# Side-chain edits in a minibinder against an LmrA/YxaF-like regulator domain

Target sequence: MITSAALLLREKGVAGTSIAEVLRHSRGPRGSVGFHFPGGRAELLTDALGWAGGLVTTILREAASQGTRPDEVFAGICDHYEHQLATSEFAAGCPVGAAAQEAYGDAALGPVISSIIDDWHTGLTAVLTRSGHDPDAATDLAMVCISALEGAISMSRVKRSTAPIRTVRDRIVPMLAAPT

Starting binder sequence: MFLYLLLNLGGGAYNYDSLTPKEKELYDKAQDKWKAYTIYTRKHGMDSEEAKKLLEEFKKAAQEFMEQVKKDKEKQ

Predicted complex (target, then binder):
Amino acid sequence: MITSAALLLREKGVAGTSIAEVLRHSRGPRGSVGFHFPGGRAELLTDALGWAGGLVTTILREAASQGTRPDEVFAGICDHYEHQLATSEFAAGCPVGAAAQEAYGDAALGPVISSIIDDWHTGLTAVLTRSGHDPDAATDLAMVCISALEGAISMSRVKRSTAPIRTVRDRIVPMLAAPT
Amino acid sequence: MFLYLLLNLGGGAYNYDSLTPKEKELYDKAQDKWKAYTIYTRKHGMDSEEAKKLLEEFKKAAQEFMEQVKKDKEKQ
């Protein structure tokens, strides 16, 4: 059910991801949502956002721990979204990015989304500083990377083209490869 | 390696309905491990020994799934 909610968030956003639609997608028993999610739709969406957002957070934390090059990490994430968009007929974007546009003011979801983005920002900053980038420059550059890629995912969906992601990758990767 | 493992499995790179019964079993196992990890770490953070253990369990399950998919493709 969490996996189904995350997949629906990628395509239909917060408004399009109802308990009924998640049940239909997951083929789960009618009563199972109430048993596993006593907080209802808000708890389900929170867990789905954590499930999906945690992928990127964990990639960034593992990369920082292992000293993976920041250009390699960013290019890999870009290549993933490029592939996901191309193979989904440009329907499947980033669930956290979609939720951010719809639910930034939601009392339950807004703080969850903000916390996930903070984790991404912290993780990529650590990858950059571990590779020798100046800490202040790394903080700014990490936010540029996140903002640019999220924007490129949105543009790719609208334009039905992976060119926005390719452009972001090709322009930003050299900035990440050269420490300050 | 780990980057591709997480992105492919957690990112929905596979059409579930097209998987073999064995592939579905391993996919579901890996997804359950990822779910356990994200629920635990959202409540308790990522820095404890339990969080590290759960992450390693996920990595192992995800590798088993990907090895099975590779094996099945080689037989086609």

The target was an actinomycete transcriptional regulator LmrA/YxaF-like C-terminal domain-containing protein, and the binder was a 76-residue design with three helices. The site was a helical surface around target Trp51, Leu55, Thr58 and Ile59, bordered by the charged Asp47, Arg61 and Glu62. All structures were computed models, and all binding outcomes were predictions drawn from them rather than measurements.

Each mutant was built on and compared with the reference, the best design up to that point. Headings give binder positions.

## Leucine 6 to isoleucine, leucine 7 to isoleucine, leucine 55 to valine

This mutant was expected to reduce affinity and was dropped. Binder Leu6 and Leu7 had covered target Ile59, while binder Leu55 lay against target Thr58 and Glu62. All the replacements branch at the beta carbon, which helices accommodate less readily. That may have mattered, but no reliable complex emerged for inspection.

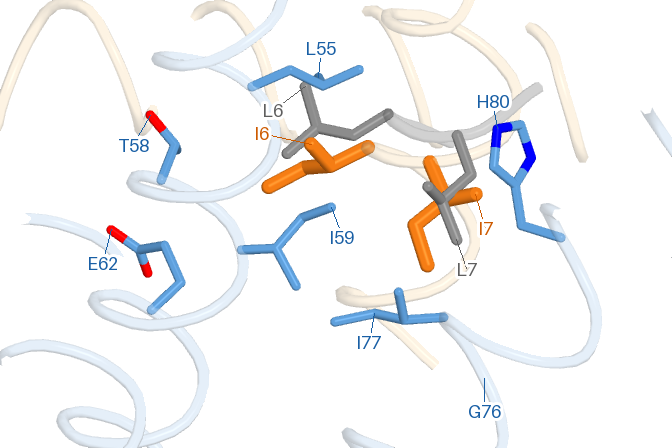
Isoleucines at binder positions 6 and 7 near target Thr58, Ile59 and His80, with old side chains gray, new ones orange and target residues blue. Only one of the repeated predictions is pictured each time, with dashes for its possible hydrogen bonds; the description keeps to bonds found in a majority of the models.

## Glutamine 31 to glutamate, tryptophan 34 to tyrosine, methionine 46 to arginine

These edits were computed to be highly unfavorable, leaving the reference unchanged. Binder Trp34 had hydrogen-bonded to the backbone of target Trp51 and rested against Trp51, Gly54, Leu55 and Thr58. A smaller tyrosine might not do both jobs, and binder Arg46 might repel target Arg61. Neither explanation could be checked, because the binder's placement was uncertain.

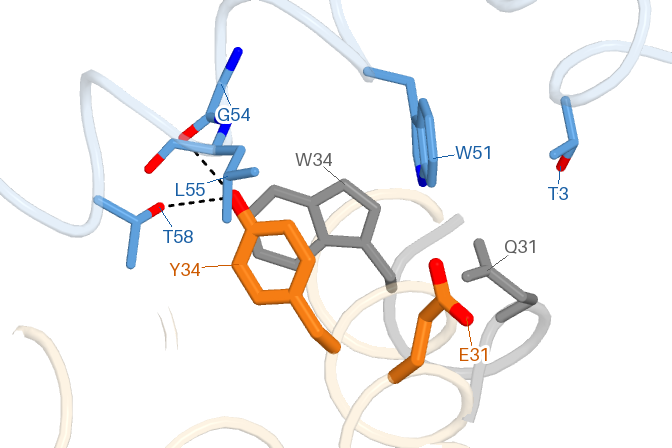
Tyrosine replacing binder Trp34 and glutamate replacing Gln31, near target Thr3, Trp51 and Leu55.

## Alanine 13 to glutamate, methionine 46 to phenylalanine

The pair was predicted to be beneficial and became the reference. Binder Phe46 kept methionine's contacts with target Thr57 and Arg61 and also reached Asp119, while binder Glu13 just brushed target His83. A flat aromatic ring can lie along an arginine side chain, which plausibly contributed, although the edits were not separated.

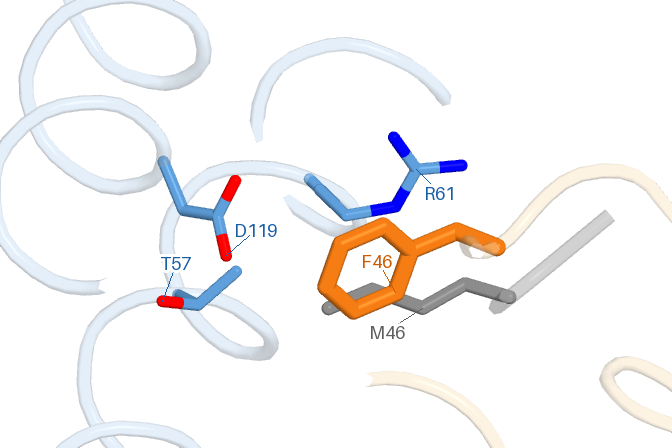
Phenylalanine replacing binder Met46 beside target Thr57, Arg61 and Asp119.

## Leucine 3 to isoleucine, lysine 59 to arginine

The predicted effect was neutral, and neither edit was kept. Binder Ile3 met target Ile59 as leucine had. Binder Arg59 retained a positive charge but lost lysine's salt bridge to target Glu62, suggesting that this bridge was dispensable.

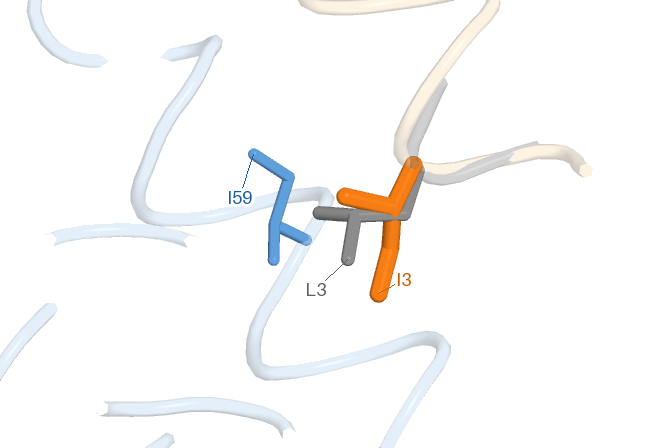
Isoleucine replacing binder Leu3 against target Ile59.

## Glycine 11 to arginine, glutamate 13 to phenylalanine, isoleucine 39 to leucine

This combination was expected to hurt binding and was set aside. Binder Arg11 gave up glycine's backbone hydrogen bond to target Arg10, instead contacting target His80 and hydrogen-bonding to His83. Binder Leu39 settled against target Asp47, but binder Phe13 found no stable partner. The lost bond or an unpartnered hydrophobic ring may have outweighed the gains.

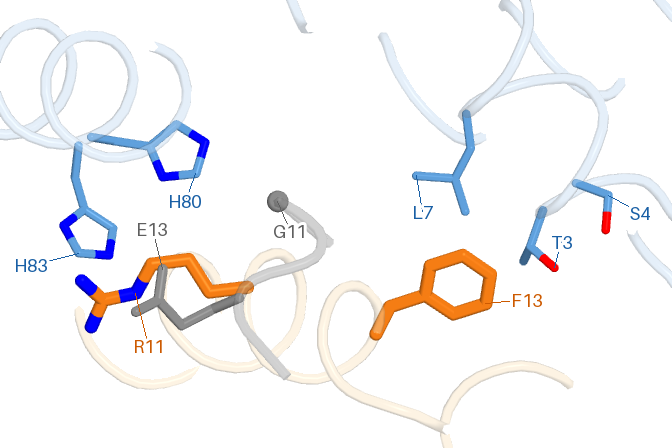
Arginine replacing binder Gly11 and phenylalanine replacing Glu13 near target His80 and His83, with the old binder superimposed on the new pose.

## Threonine 38 to histidine, aspartate 47 to tryptophan

Little change in affinity was predicted, so the reference stood. Binder His38 stayed on target Gly50 and Trp51, and binder Trp47 traded a salt bridge with target Arg61 for packing against Arg61, Thr122 and Gly123. Binder Tyr37 gained a hydrogen bond to target Thr58, while binder Gly11 and Trp34 lost theirs. Gains and losses apparently balanced.

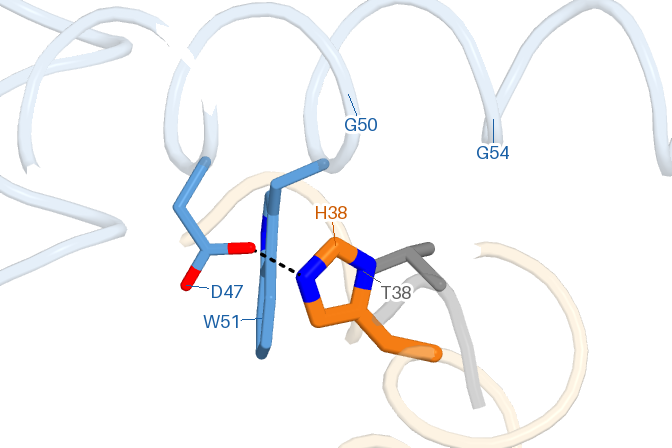
Histidine replacing binder Thr38 near target Gly50 and Trp51.

## Leucine 3 to isoleucine, glycine 10 to valine, glutamine 31 to leucine

Together these edits were expected to enhance affinity, and all were carried forward. Binder Gly10 and Gln31 had only grazed the target. Val10 now lay against target Trp51 and Leu55, and binder Leu31 and Lys35 also packed against Trp51. Binder Ile3 preserved the contact with target Ile59 and had appeared in a neutral mutant, so better burial of target Trp51 was the likelier explanation.

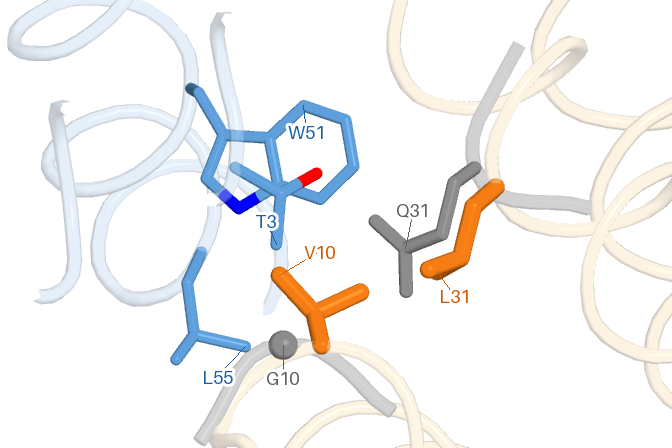
Valine replacing binder Gly10 and leucine replacing Gln31 around target Trp51 and Leu55.

## Valine 10 to leucine, aspartate 47 to glutamine

This pair was predicted to be deleterious and was discarded. Binder Leu10 reached the same target residues as valine, but binder Lys35 slipped off target Trp51, perhaps through crowding. Uncharged binder Gln47 lost the salt bridge to target Arg61. Unlike the earlier tryptophan, it supplied little packing in return.

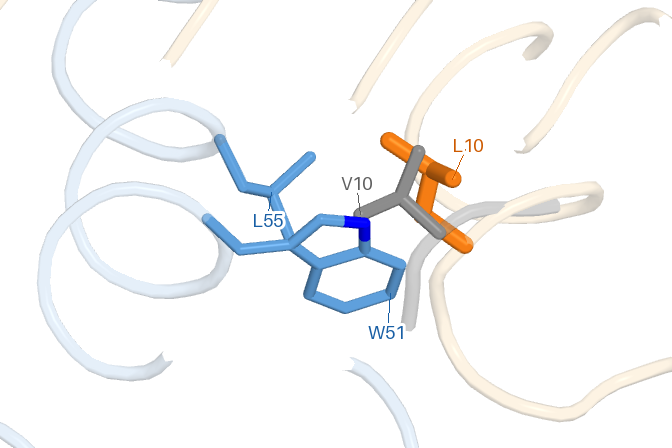
Leucine replacing binder Val10 beside target Trp51 and Leu55.

## Glycine 11 to aspartate, threonine 38 to phenylalanine, phenylalanine 46 to glutamine

A large reduction in affinity was expected, and the edits were rejected. The binder shifted, with its Phe38 leaving target Trp51 for Ile116 while staying on Gly50. Binder Leu6, Leu7 and Val10 lost target Thr58, Ile59 and Trp51, respectively. New hydrogen bonds from binder Asp11 to target His83 and binder Gln46 to target Arg61 apparently could not compensate. The bulky ring at position 38 may have forced the movement.

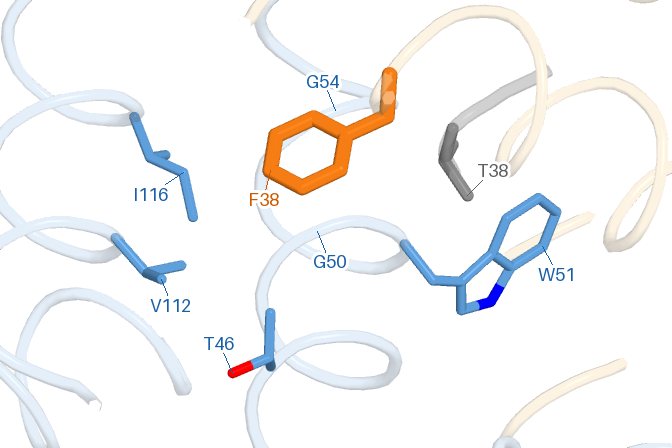
Phenylalanine replacing binder Thr38 near target Gly50, Trp51 and Ile116.

## Leucine 31 to alanine, lysine 35 to methionine, phenylalanine 46 to arginine

This mutant was computed to be strongly unfavorable and was not retained. The pose moved, and neither binder Ala31 nor Met35 packed against target Trp51 as their predecessors had. Binder Arg46 formed a salt bridge with target Asp119 but sat close to the positive Arg61. Repulsion there and poorer coverage of Trp51 were both plausible costs.

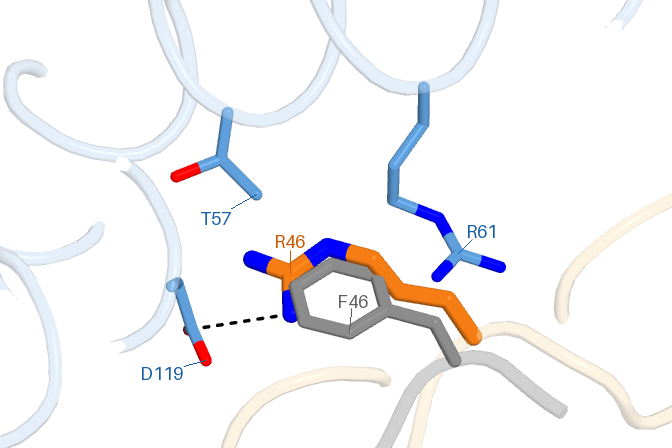
Arginine replacing binder Phe46 among target Thr57, Arg61 and Asp119.

## Glutamate 13 to arginine, tryptophan 34 to leucine, lysine 59 to leucine

These edits were expected to hurt binding severely, and the reference remained. No dependable pose was obtained. The edits removed binder Glu13, by then hydrogen-bonded to target His83, and binder Lys59, the partner of target Glu62. Losing binder Trp34 was probably more serious, since leucine has neither its broad ring nor its side-chain hydrogen-bond donor, but that edit was never isolated.

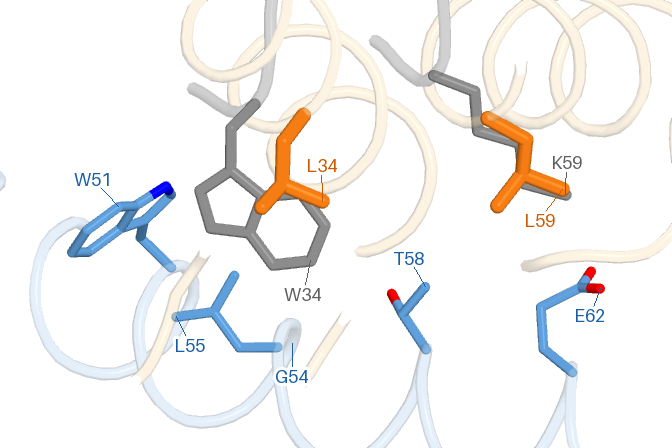
Leucines replacing binder Trp34 and Lys59 near target Trp51, Thr58 and Glu62.

## Leucine 6 to proline, leucine 31 to asparagine, isoleucine 39 to lysine

The mutant was predicted to be highly deleterious and was dropped. Binder Pro6 lost leucine's packing on target Leu55, Thr58 and Ile59, and the pose shifted. Proline lacks the backbone hydrogen that a helix needs and probably distorted the first helix. Binder Asn31 exchanged packing for hydrogen bonds to target Thr3 and Trp51, while binder Lys39 had no consistent partner.

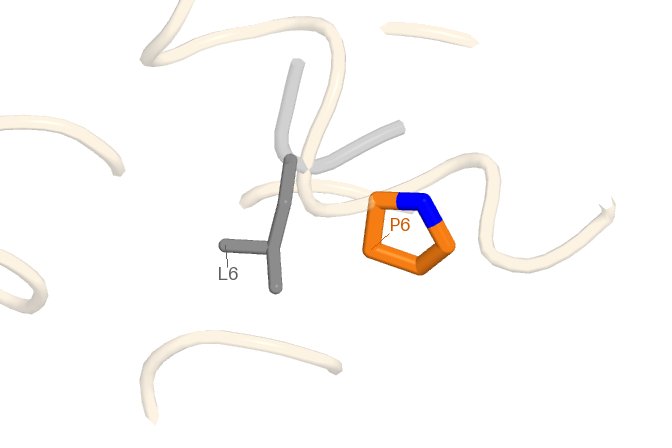
Proline replacing binder Leu6, with the old binder superimposed on the new pose.

## Asparagine 8 to glutamine, asparagine 15 to aspartate, lysine 35 to alanine

This set was expected to help binding and formed the next reference. Binder positions 8 and 15 made no lasting target contact before or after, and binder Ala35 largely gave up lysine's packing on target Ile2 and Trp51. Binder Ile3 gained target Glu62 and binder Ile39 gained target Asp47, but binder Leu6 and Tyr37 lost some packing. The contacts did not clearly explain the improvement.

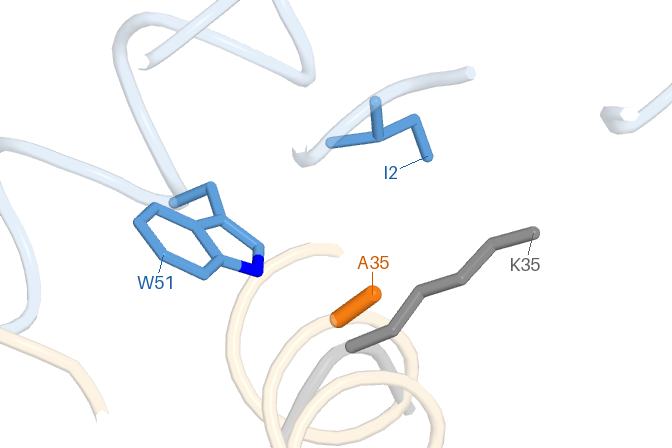
Alanine replacing binder Lys35 near target Ile2 and Trp51.

## Phenylalanine 2 to leucine, isoleucine 39 to lysine, alanine 62 to glycine

The computed outcome was favorable, and these edits were adopted. Binder Lys39 formed salt bridges with target Glu43 and Asp47, an acidic patch that isoleucine could not complement. Its earlier lack of partners may have reflected the shifted pose of the proline mutant. Binder Leu2 kept target Glu62 but released Thr58, and binder Gly62 stayed outside the interface. Binder Leu6 also regained target Ile59, so lysine could not take sole credit.

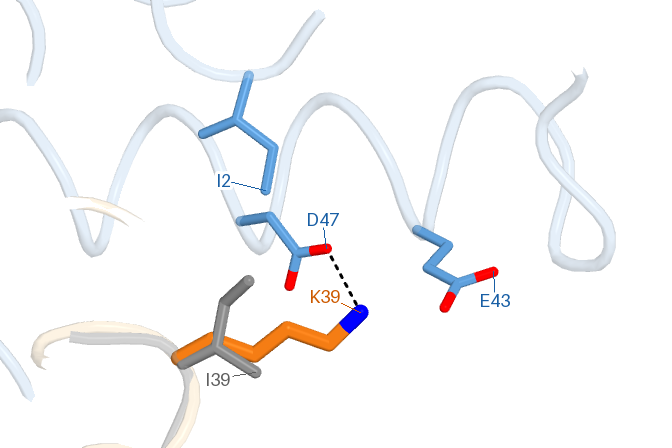
Lysine replacing binder Ile39 near target Ile2, Glu43 and Asp47.

## Leucine 2 to isoleucine, leucine 31 to phenylalanine, alanine 35 to valine

These edits were expected to reduce affinity sharply and were abandoned. Binder Ile2 stayed on target Glu62, but binder Phe31 lost leucine's contacts with target Thr3 and Trp51, and binder Val35 moved from target Ile2 to Trp51. The binder also lost its Val10 backbone hydrogen bond to target Arg10 and its Lys39 salt bridge to target Glu43. The larger side chains may have fitted poorly around target Trp51.

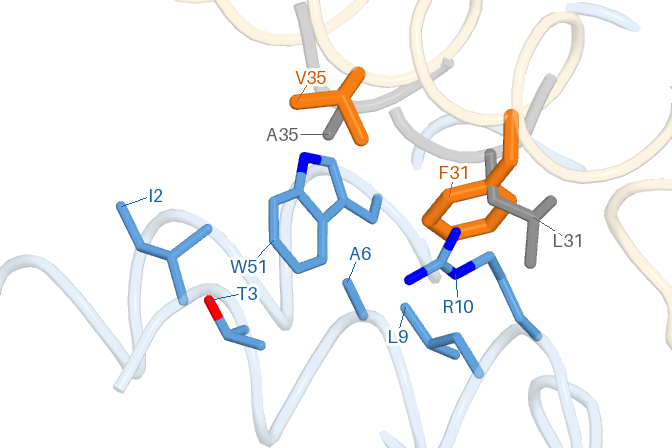
Phenylalanine replacing binder Leu31 and valine replacing Ala35 near target Ile2, Thr3 and Trp51.

## Tyrosine 4 to phenylalanine, serine 18 to lysine, lysine 70 to glutamate

This mutant was predicted to be neutral and was not adopted. None of these binder positions engaged the target steadily in either design, which probably explained why even a charge reversal was tolerated.

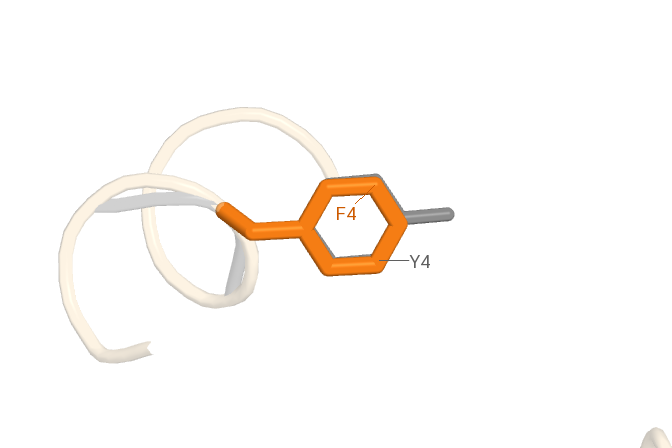
Phenylalanine replacing binder Tyr4, with no target residue nearby.

## Tyrosine 4 to phenylalanine, glutamate 49 to proline, glutamine 63 to aspartate

Affinity was expected to stay about the same, and the reference was kept. These binder positions all remained outside the interface. Pro49 lay near the start of the third helix, where proline is generally easier to accommodate than farther along.

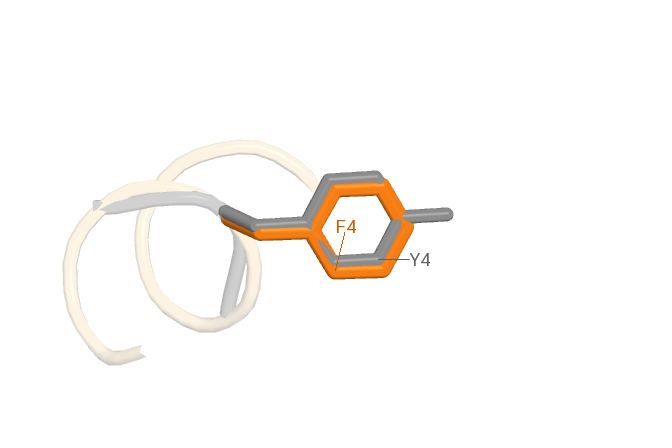
The edit of binder tyrosine 4 to phenylalanine, away from the target.

## The final design and what the predictions favored

The best design overall was the mutant that introduced Leu2, Lys39 and Gly62, and it also carried Ile3, Gln8, Val10, Glu13, Asp15, Leu31, Ala35 and Phe46. Its interface was modeled with confidence, and its predicted binding was far better than that of the starting design.

Final binder sequence: MLIYLLLQLVGGEYDYDSLTPKEKELYDKALDKWAAYTKYTRKHGFDSEEAKKLLEEFKKAGQEFMEQVKKDKEKQ

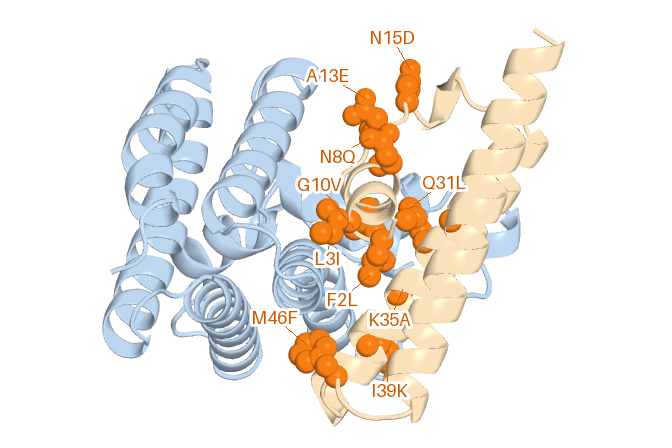
The final complex, with the target pale blue, the binder pale orange and side chains that differ from the start as orange spheres.

The predictions favored close nonpolar packing around target Trp51, Leu55, Thr58 and Ile59. Binder Trp34 supplied a broad ring and a hydrogen bond to the target backbone, with Val10, Leu31 and a compact Thr38 surrounding target Trp51. Aliphatic side chains at binder positions 3, 6 and 7 covered target Ile59, and a small Ala35 sufficed against target Ile2.

At the edges, the favored designs placed positive binder Lys39 and Arg42 at the acidic patch of target Glu43 and Asp47. They met target Arg61 with an aromatic ring at binder position 46 and a negative charge at 47.

Because edits came in groups, the warnings were inferences. The predictions argued against replacing binder Trp34 or Gly11, putting proline at position 6, arginine at 46, or phenylalanine at 31 or 38. They also disfavored trading nonpolar packing at the center of the site for new polar contacts.